Researcher: The target is a DUF2845 domain-containing protein from Chitinibacteraceae, with this sequence: MNIKQFALLIAVCAMPALADDNLRCGNLLVQVGDSTSRVLERCGAPQTRSTSIEPVFATNRRGETDQVGSIEVQRWSYDRGSNQFAARLRFEDGELKRIDYDY

The starting minibinder is: SEEEKKELKKKALIMMAKQFFRKMSKELKDILKENPELKEAVKEFHEKFNKRLNALLDYVFENEYSEEVSEKFKEELEKLNKTLEKFKKEVEQ

The predicted pose of the binder on its target:
Amino acid sequence: MNIKQFALLIAVCAMPALADDNLRCGNLLVQVGDSTSRVLERCGAPQTRSTSIEPVFATNRRGETDQVGSIEVQRWSYDRGSNQFAARLRFEDGELKRIDYDY
Amino acid sequence: SEEEKKELKKKALIMMAKQFFRKMSKELKDILKENPELKEAVKEFHEKFNKRLNALLDYVFENEYSEEVSEKFKEELEKLNKTLEKFKKEVEQ
């Protein structure tokens, strides 16, 4: 990262942040914590979706890492047209946890 | 009717915000095309800007139309526009 990239990042970091991650779908908004049903109702069907069962690990006081469970992860993609950035949503056990955009 | 006029004015504010969403996205995409090395800066700007614009839209949706709501909306949108133009100007330098 060069000096121009760093200076721009510092300037952007001075912008106030107002809310958790969200995604605007027309007049409606979805946000972290929303269910798959709520996102589907507000944003419609994604262009792609996938589901996987992923292990959950925990580290004990001795530094040992063991699998303590599993979660259902769903990944949805919305292309959103040329006038917006495509969005990728991650759900854990049916709850929206992360919204990322493709840059 | 008066209620119909308020609804039309509220729709106009929503259209202004939606047009601004498209402007911001197009300009950021153009910057990325010409300056792919600025991807991280554009990402950070978009994520923060998107949240502010969505909060402004929610302000319109959560309140009955009034001239006070309209003036506050336009004031905040102008601040967002100035922020976008400042970012563009710094990219050009």

Modeller: All structures and outcomes here come from computational prediction, not from measurement.

Researcher: Binder I14 grazes target N27, while binder H46 packs against target F85, Y101 and Y103 and hydrogen-bonds to Y103. Should I expect I14T/H46L to boost binding?

Modeller: No, expect a steep decline, with no reliable pose. Leucine lacks histidine's ring and hydrogen bonding, which may matter among these aromatics, though I14T could contribute.

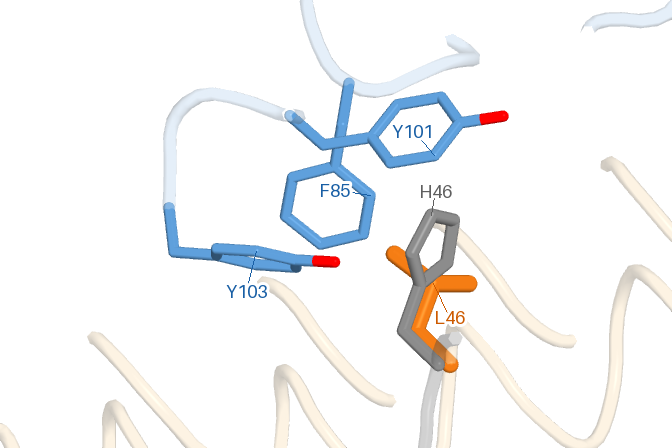
H46L, overlaid on the earlier pose, by target F85, Y101 and Y103; close-ups show old side chains gray, new ones orange and target residues blue. In every panel, a dashed line is a polar contact in that particular model; a bond that most other predictions lack is treated as absent in the text.

Researcher: Binder D58 forms a salt bridge with target R24. Is H46L/D58Q harmful or helpful?

Modeller: Very harmful, the prediction says, and the pose is again uncertain. The recurrence casts suspicion on H46L, but glutamine also removes the charge facing R24.

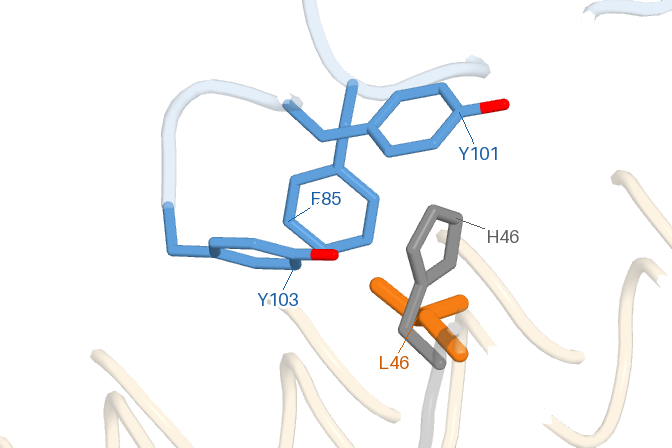
H46L, overlaid on the earlier pose, by target F85, Y101 and Y103.

Researcher: Binder K29 hydrogen-bonds to the backbone of target S82 and Q84 and lies against F85; binder F49 touches target M15. What does K29S/F49I do to the interaction?

Modeller: It is predicted to loosen it, leaving no dependable pose. Serine is probably too short to reach that loop's backbone, although losing the ring at 49 may also count.

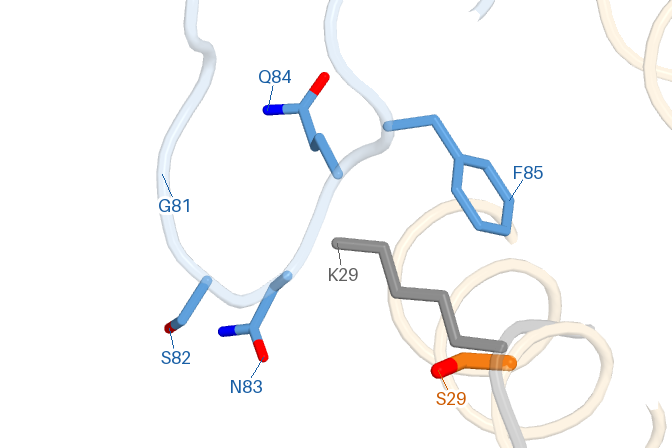
K29S with the target loop from G81 to F85.

Researcher: Binder K39 rests on target Y103, which H46 also contacts. How would you categorise K39F/H46Y?

Modeller: Strongly affinity-reducing in the model, with no trustworthy placement. Tyrosine keeps a ring at 46 but may be too large there; the effect of K39F cannot be separated.

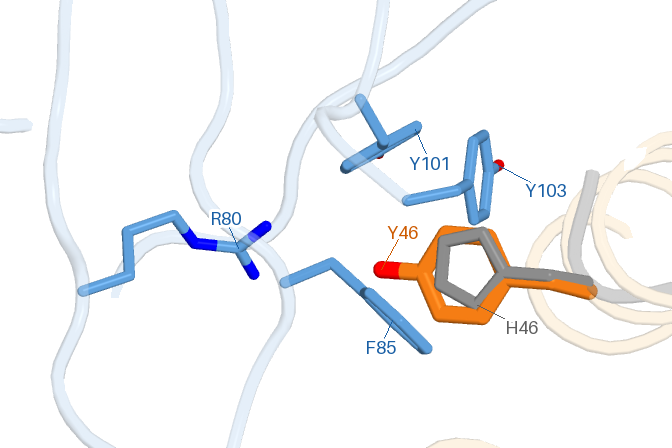
H46Y, overlaid on the earlier pose, by target R80, F85, Y101 and Y103.

Researcher: Binder F21 only brushes target N83, and D58 pairs with target R24. Would F21M/D58E be a stronger or weaker candidate?

Modeller: Much stronger, by prediction, so it becomes the reference, the design to beat. M21 packs against R24, while E58 keeps the salt bridge and also touches target L29. Binder S25 loses its hydrogen bond to target N83's backbone. Glutamate's reach and methionine's flexibility plausibly both suit the site around R24.

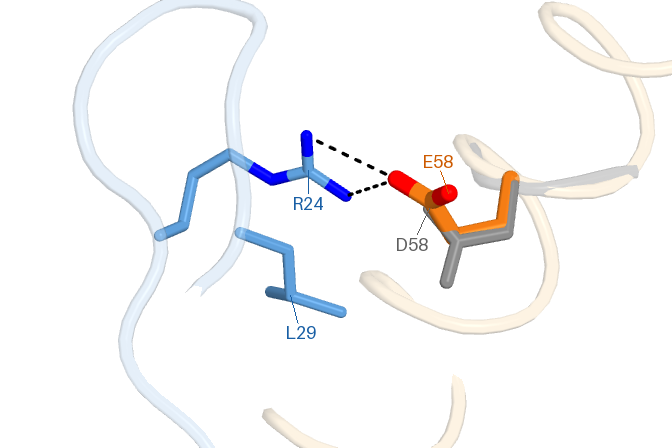
D58E with target R24 and L29.

Researcher: Binder K43 leans on target Y103, and binder F87 on target L8 and V12. Should I expect K43L/F87Y to boost binding?

Modeller: No, expect a large drop, without a credible pose. Leucine loses lysine's length and charge, and tyrosine brings a hydroxyl to a greasy contact; either might be responsible.

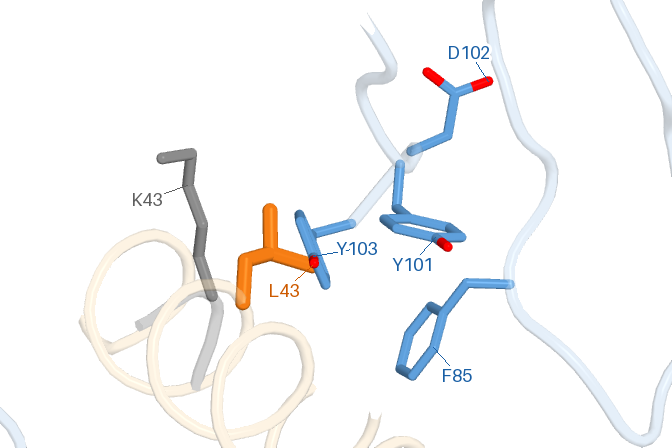
K43L, overlaid on the earlier pose, by target F85, Y101, D102 and Y103.

Researcher: Binder S25 now sits against target F85, and binder F61 against target N27. Is S25D/F61L harmful or helpful?

Modeller: Harmful, as modelled. L61 still meets N27 and D25 touches target Q84 as well as F85, but binder R22 comes off target N83. A carboxylate may sit poorly against this loop.

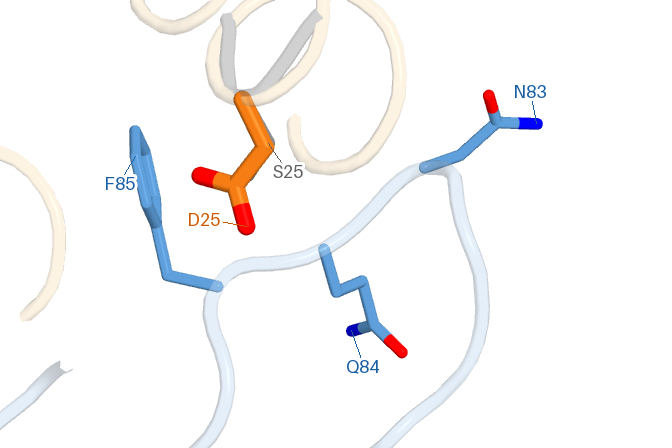
S25D with target N83, Q84 and F85.

Researcher: Binder K43 contacts target Y103, and binder F45 covers target V12 and M15. What does K43V/F45G do to the interaction?

Modeller: It loosens it greatly in the prediction. V43 still reaches Y103, but G45 scarcely meets V12, and binder L32 and K39 lose target F85 and Y103, respectively. Glycine removes hydrophobic surface and may destabilise the binder's second helix.

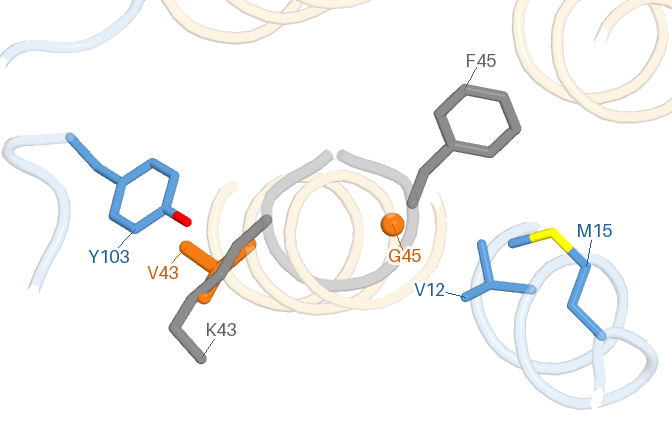
K43V/F45G with target V12, M15 and Y103.

Researcher: Binder S25 touches target F85, and binder E58 spans target R24 and L29. How would you categorise S25D/E58D?

Modeller: Affinity-reducing, computationally. D58 keeps the salt bridge but loses L29, consistent with its shorter reach. As in the earlier S25D mutant, D25 adds target Q84 while binder R22 leaves target N83, so both replacements are suspect.

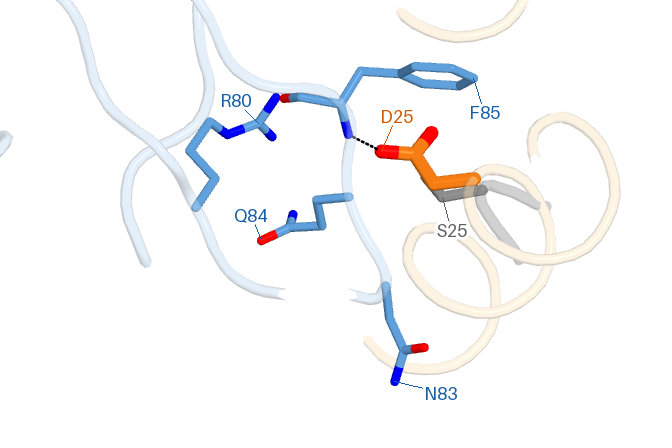
S25D with target R80, N83, Q84 and F85.

Researcher: Binder E47 lies near the like-charged target D100; E64, in a binder loop, has no lasting target contact. Would E47L/E64P be a stronger or weaker candidate?

Modeller: Stronger, the model suggests, and it becomes the reference. L47 packs against target Y101, although binder K51 loses its salt bridge to target D21. Trading repulsion for hydrophobic contact is a likely reason, but P64, still away from the target, might help by stiffening its loop.

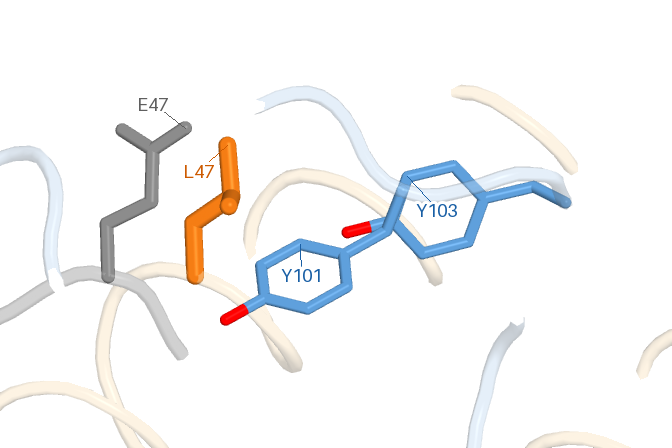
E47L with target Y101 and Y103.

Researcher: Binder L32 packs against target Y103, and E58 still engages target R24 and L29. Should I expect L32A/E58D to boost binding?

Modeller: No, expect a sharp fall. The pose moves, A32 has no stable contact, D58 hardly reaches either partner, and binder N50 loses its hydrogen bond to target Y101. Shortening side chains at separate sites probably leaves the binder poorly seated.

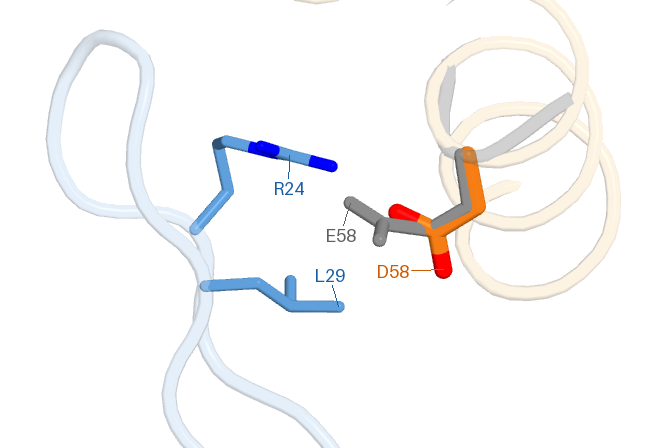
E58D with target R24 and L29, the old binder overlaid on the new pose.

Researcher: Neither M16 nor E75 of the binder touches the target consistently. Is M16K/E75K harmful or helpful?

Modeller: Helpful, in the prediction, making this the reference. The pose shifts: binder L38 and A41 meet target K4 and I3, respectively, and binder K43 hydrogen-bonds to target L18's backbone. Neither new lysine makes a steady contact, so any effect is presumably indirect.

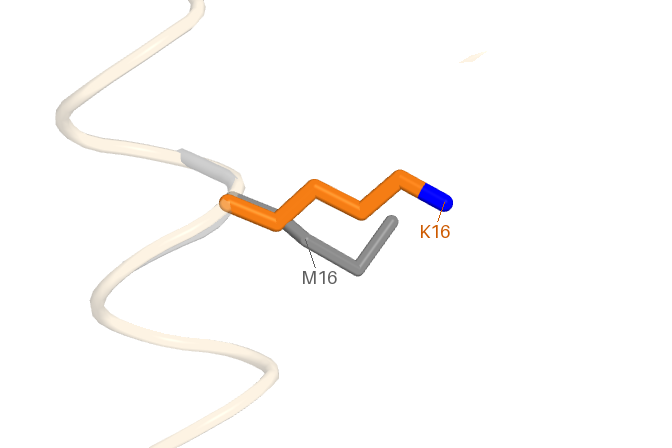
M16K, the old binder overlaid on the new pose, with no target residue near enough to draw.

Researcher: Binder E37 skims target A7; binder N54 hydrogen-bonds to target R24 and touches target L29. What does E37I/N54E do to the interaction?

Modeller: The predicted interaction is much looser. I37 finds no regular partner. E54 forms a salt bridge with R24, but binder M21 comes off that arginine, and binder L38 and A41 lose target K4 and I3. Another acid beside E58 may disturb the arrangement around R24.

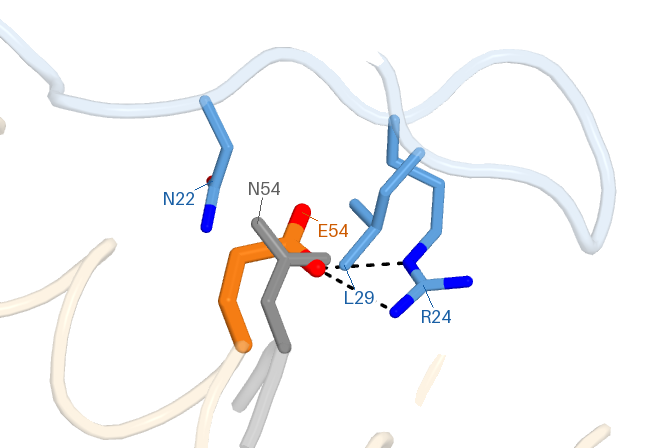
N54E with target N22, R24 and L29.

Researcher: Binder F61 rests on target N27, and binder F87 now on target I3. How would you categorise F61K/F87M?

Modeller: Heavily affinity-reducing, as computed. In a shifted pose, M87 meets target L8 and binder K43 loses target L18. K61 hydrogen-bonds to N27's backbone but puts positive charge near target R24, and that repulsion may outweigh the bond.

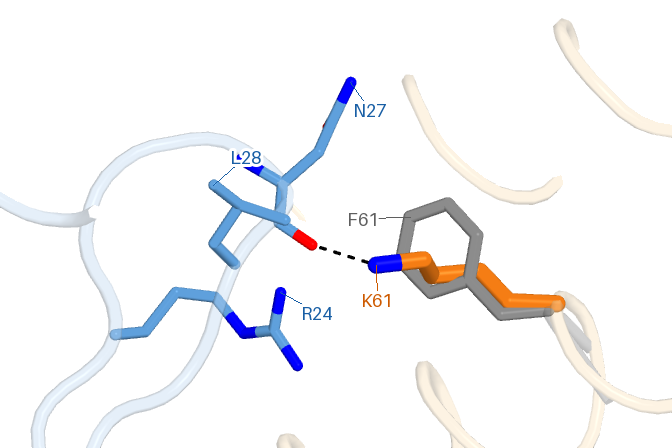
F61K with target R24, N27 and L28, the old binder overlaid on the new pose.

Researcher: Binder K29 holds the backbone of target S82 and Q84, and binder N50 hydrogen-bonds to target Y101. Would K29Y/N50R be a stronger or weaker candidate?

Modeller: Far weaker, by prediction, with no convincing pose. Tyrosine probably cannot mimic lysine's backbone bonds, and arginine may crowd Y101.

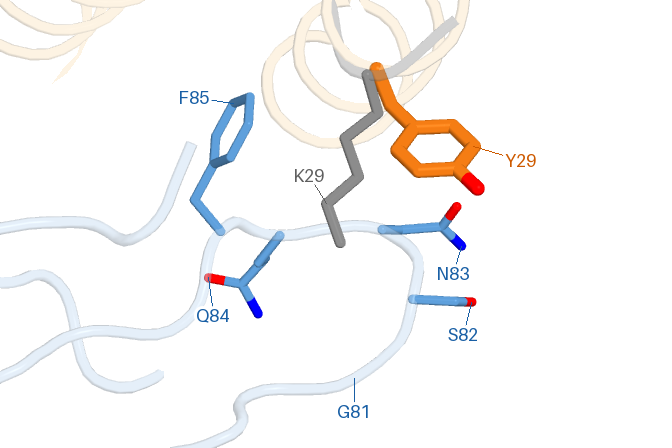
K29Y, overlaid on the earlier pose, by target G81 to F85.

Researcher: With binder K29 on that same loop and E58 paired with target R24, should I expect K29L/E58Q to boost binding?

Modeller: No, expect a major decline. The binder's L29 packs against target N83 and F85 without the backbone bonds, while Q58 makes only glancing contact with target R24 and L29. Packing seems unable to replace what the charged groups supply.

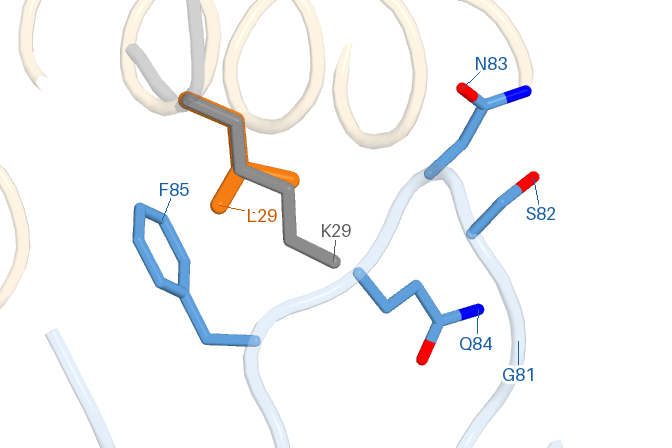
K29L with target G81 to F85.

Researcher: Binder I14 grazes target N27, and E58 contacts target R24 and L29. Is I14T/E58F harmful or helpful?

Modeller: Very harmful, according to the model. T14 grazes N27 just as before, while F58 retains target L29 but cannot form the salt bridge. That loss is the likelier cause, though binder A41, K43 and E44 also lose contacts with the target's N-terminal region.

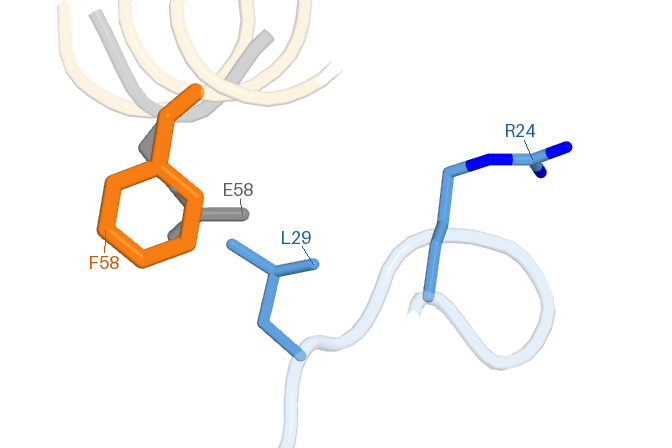
E58F with target R24 and L29.

Researcher: Which design is best overall?

Modeller: The one carrying F21M/D58E, E47L/E64P and M16K/E75K, predicted to be far better than the start, with a confidently modelled interface: SEEEKKELKKKALIMKAKQFMRKMSKELKDILKENPELKEAVKEFHLKFNKRLNALLEYVFENPYSEEVSEKFKKELEKLNKTLEKFKKEVEQ

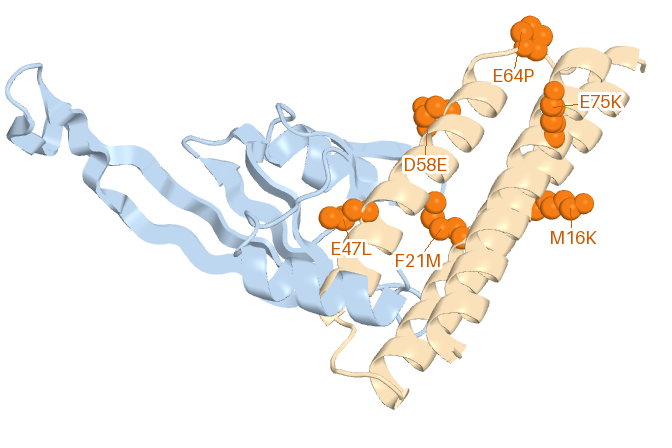
The final complex, with target pale blue, binder pale orange and side chains changed from the start as orange spheres.

Researcher: What does this target want from a binder?

Modeller: Replacements come in pairs, so individual preferences are inferences. Around target R24 and L29, the predictions favor glutamate at binder 58 for charge and reach, flexible methionine at 21, neutral asparagine at 54 and phenylalanine at 61, against target N27. Target F85, Y101 and Y103 appear to want histidine at binder 46, hydrogen-bonding asparagine at 50 and leucines at 32 and 47. Lysines at binder 29 and 43 supply hydrogen bonds to the target's backbone, and phenylalanine at 87 packs against its N-terminal helix.

The predictions argue against shortening or neutralising binder E58, replacing H46 or K29, putting acids at 25, 47 or 54, placing positive charge near target R24, and cutting L32 or F45 down to tiny side chains.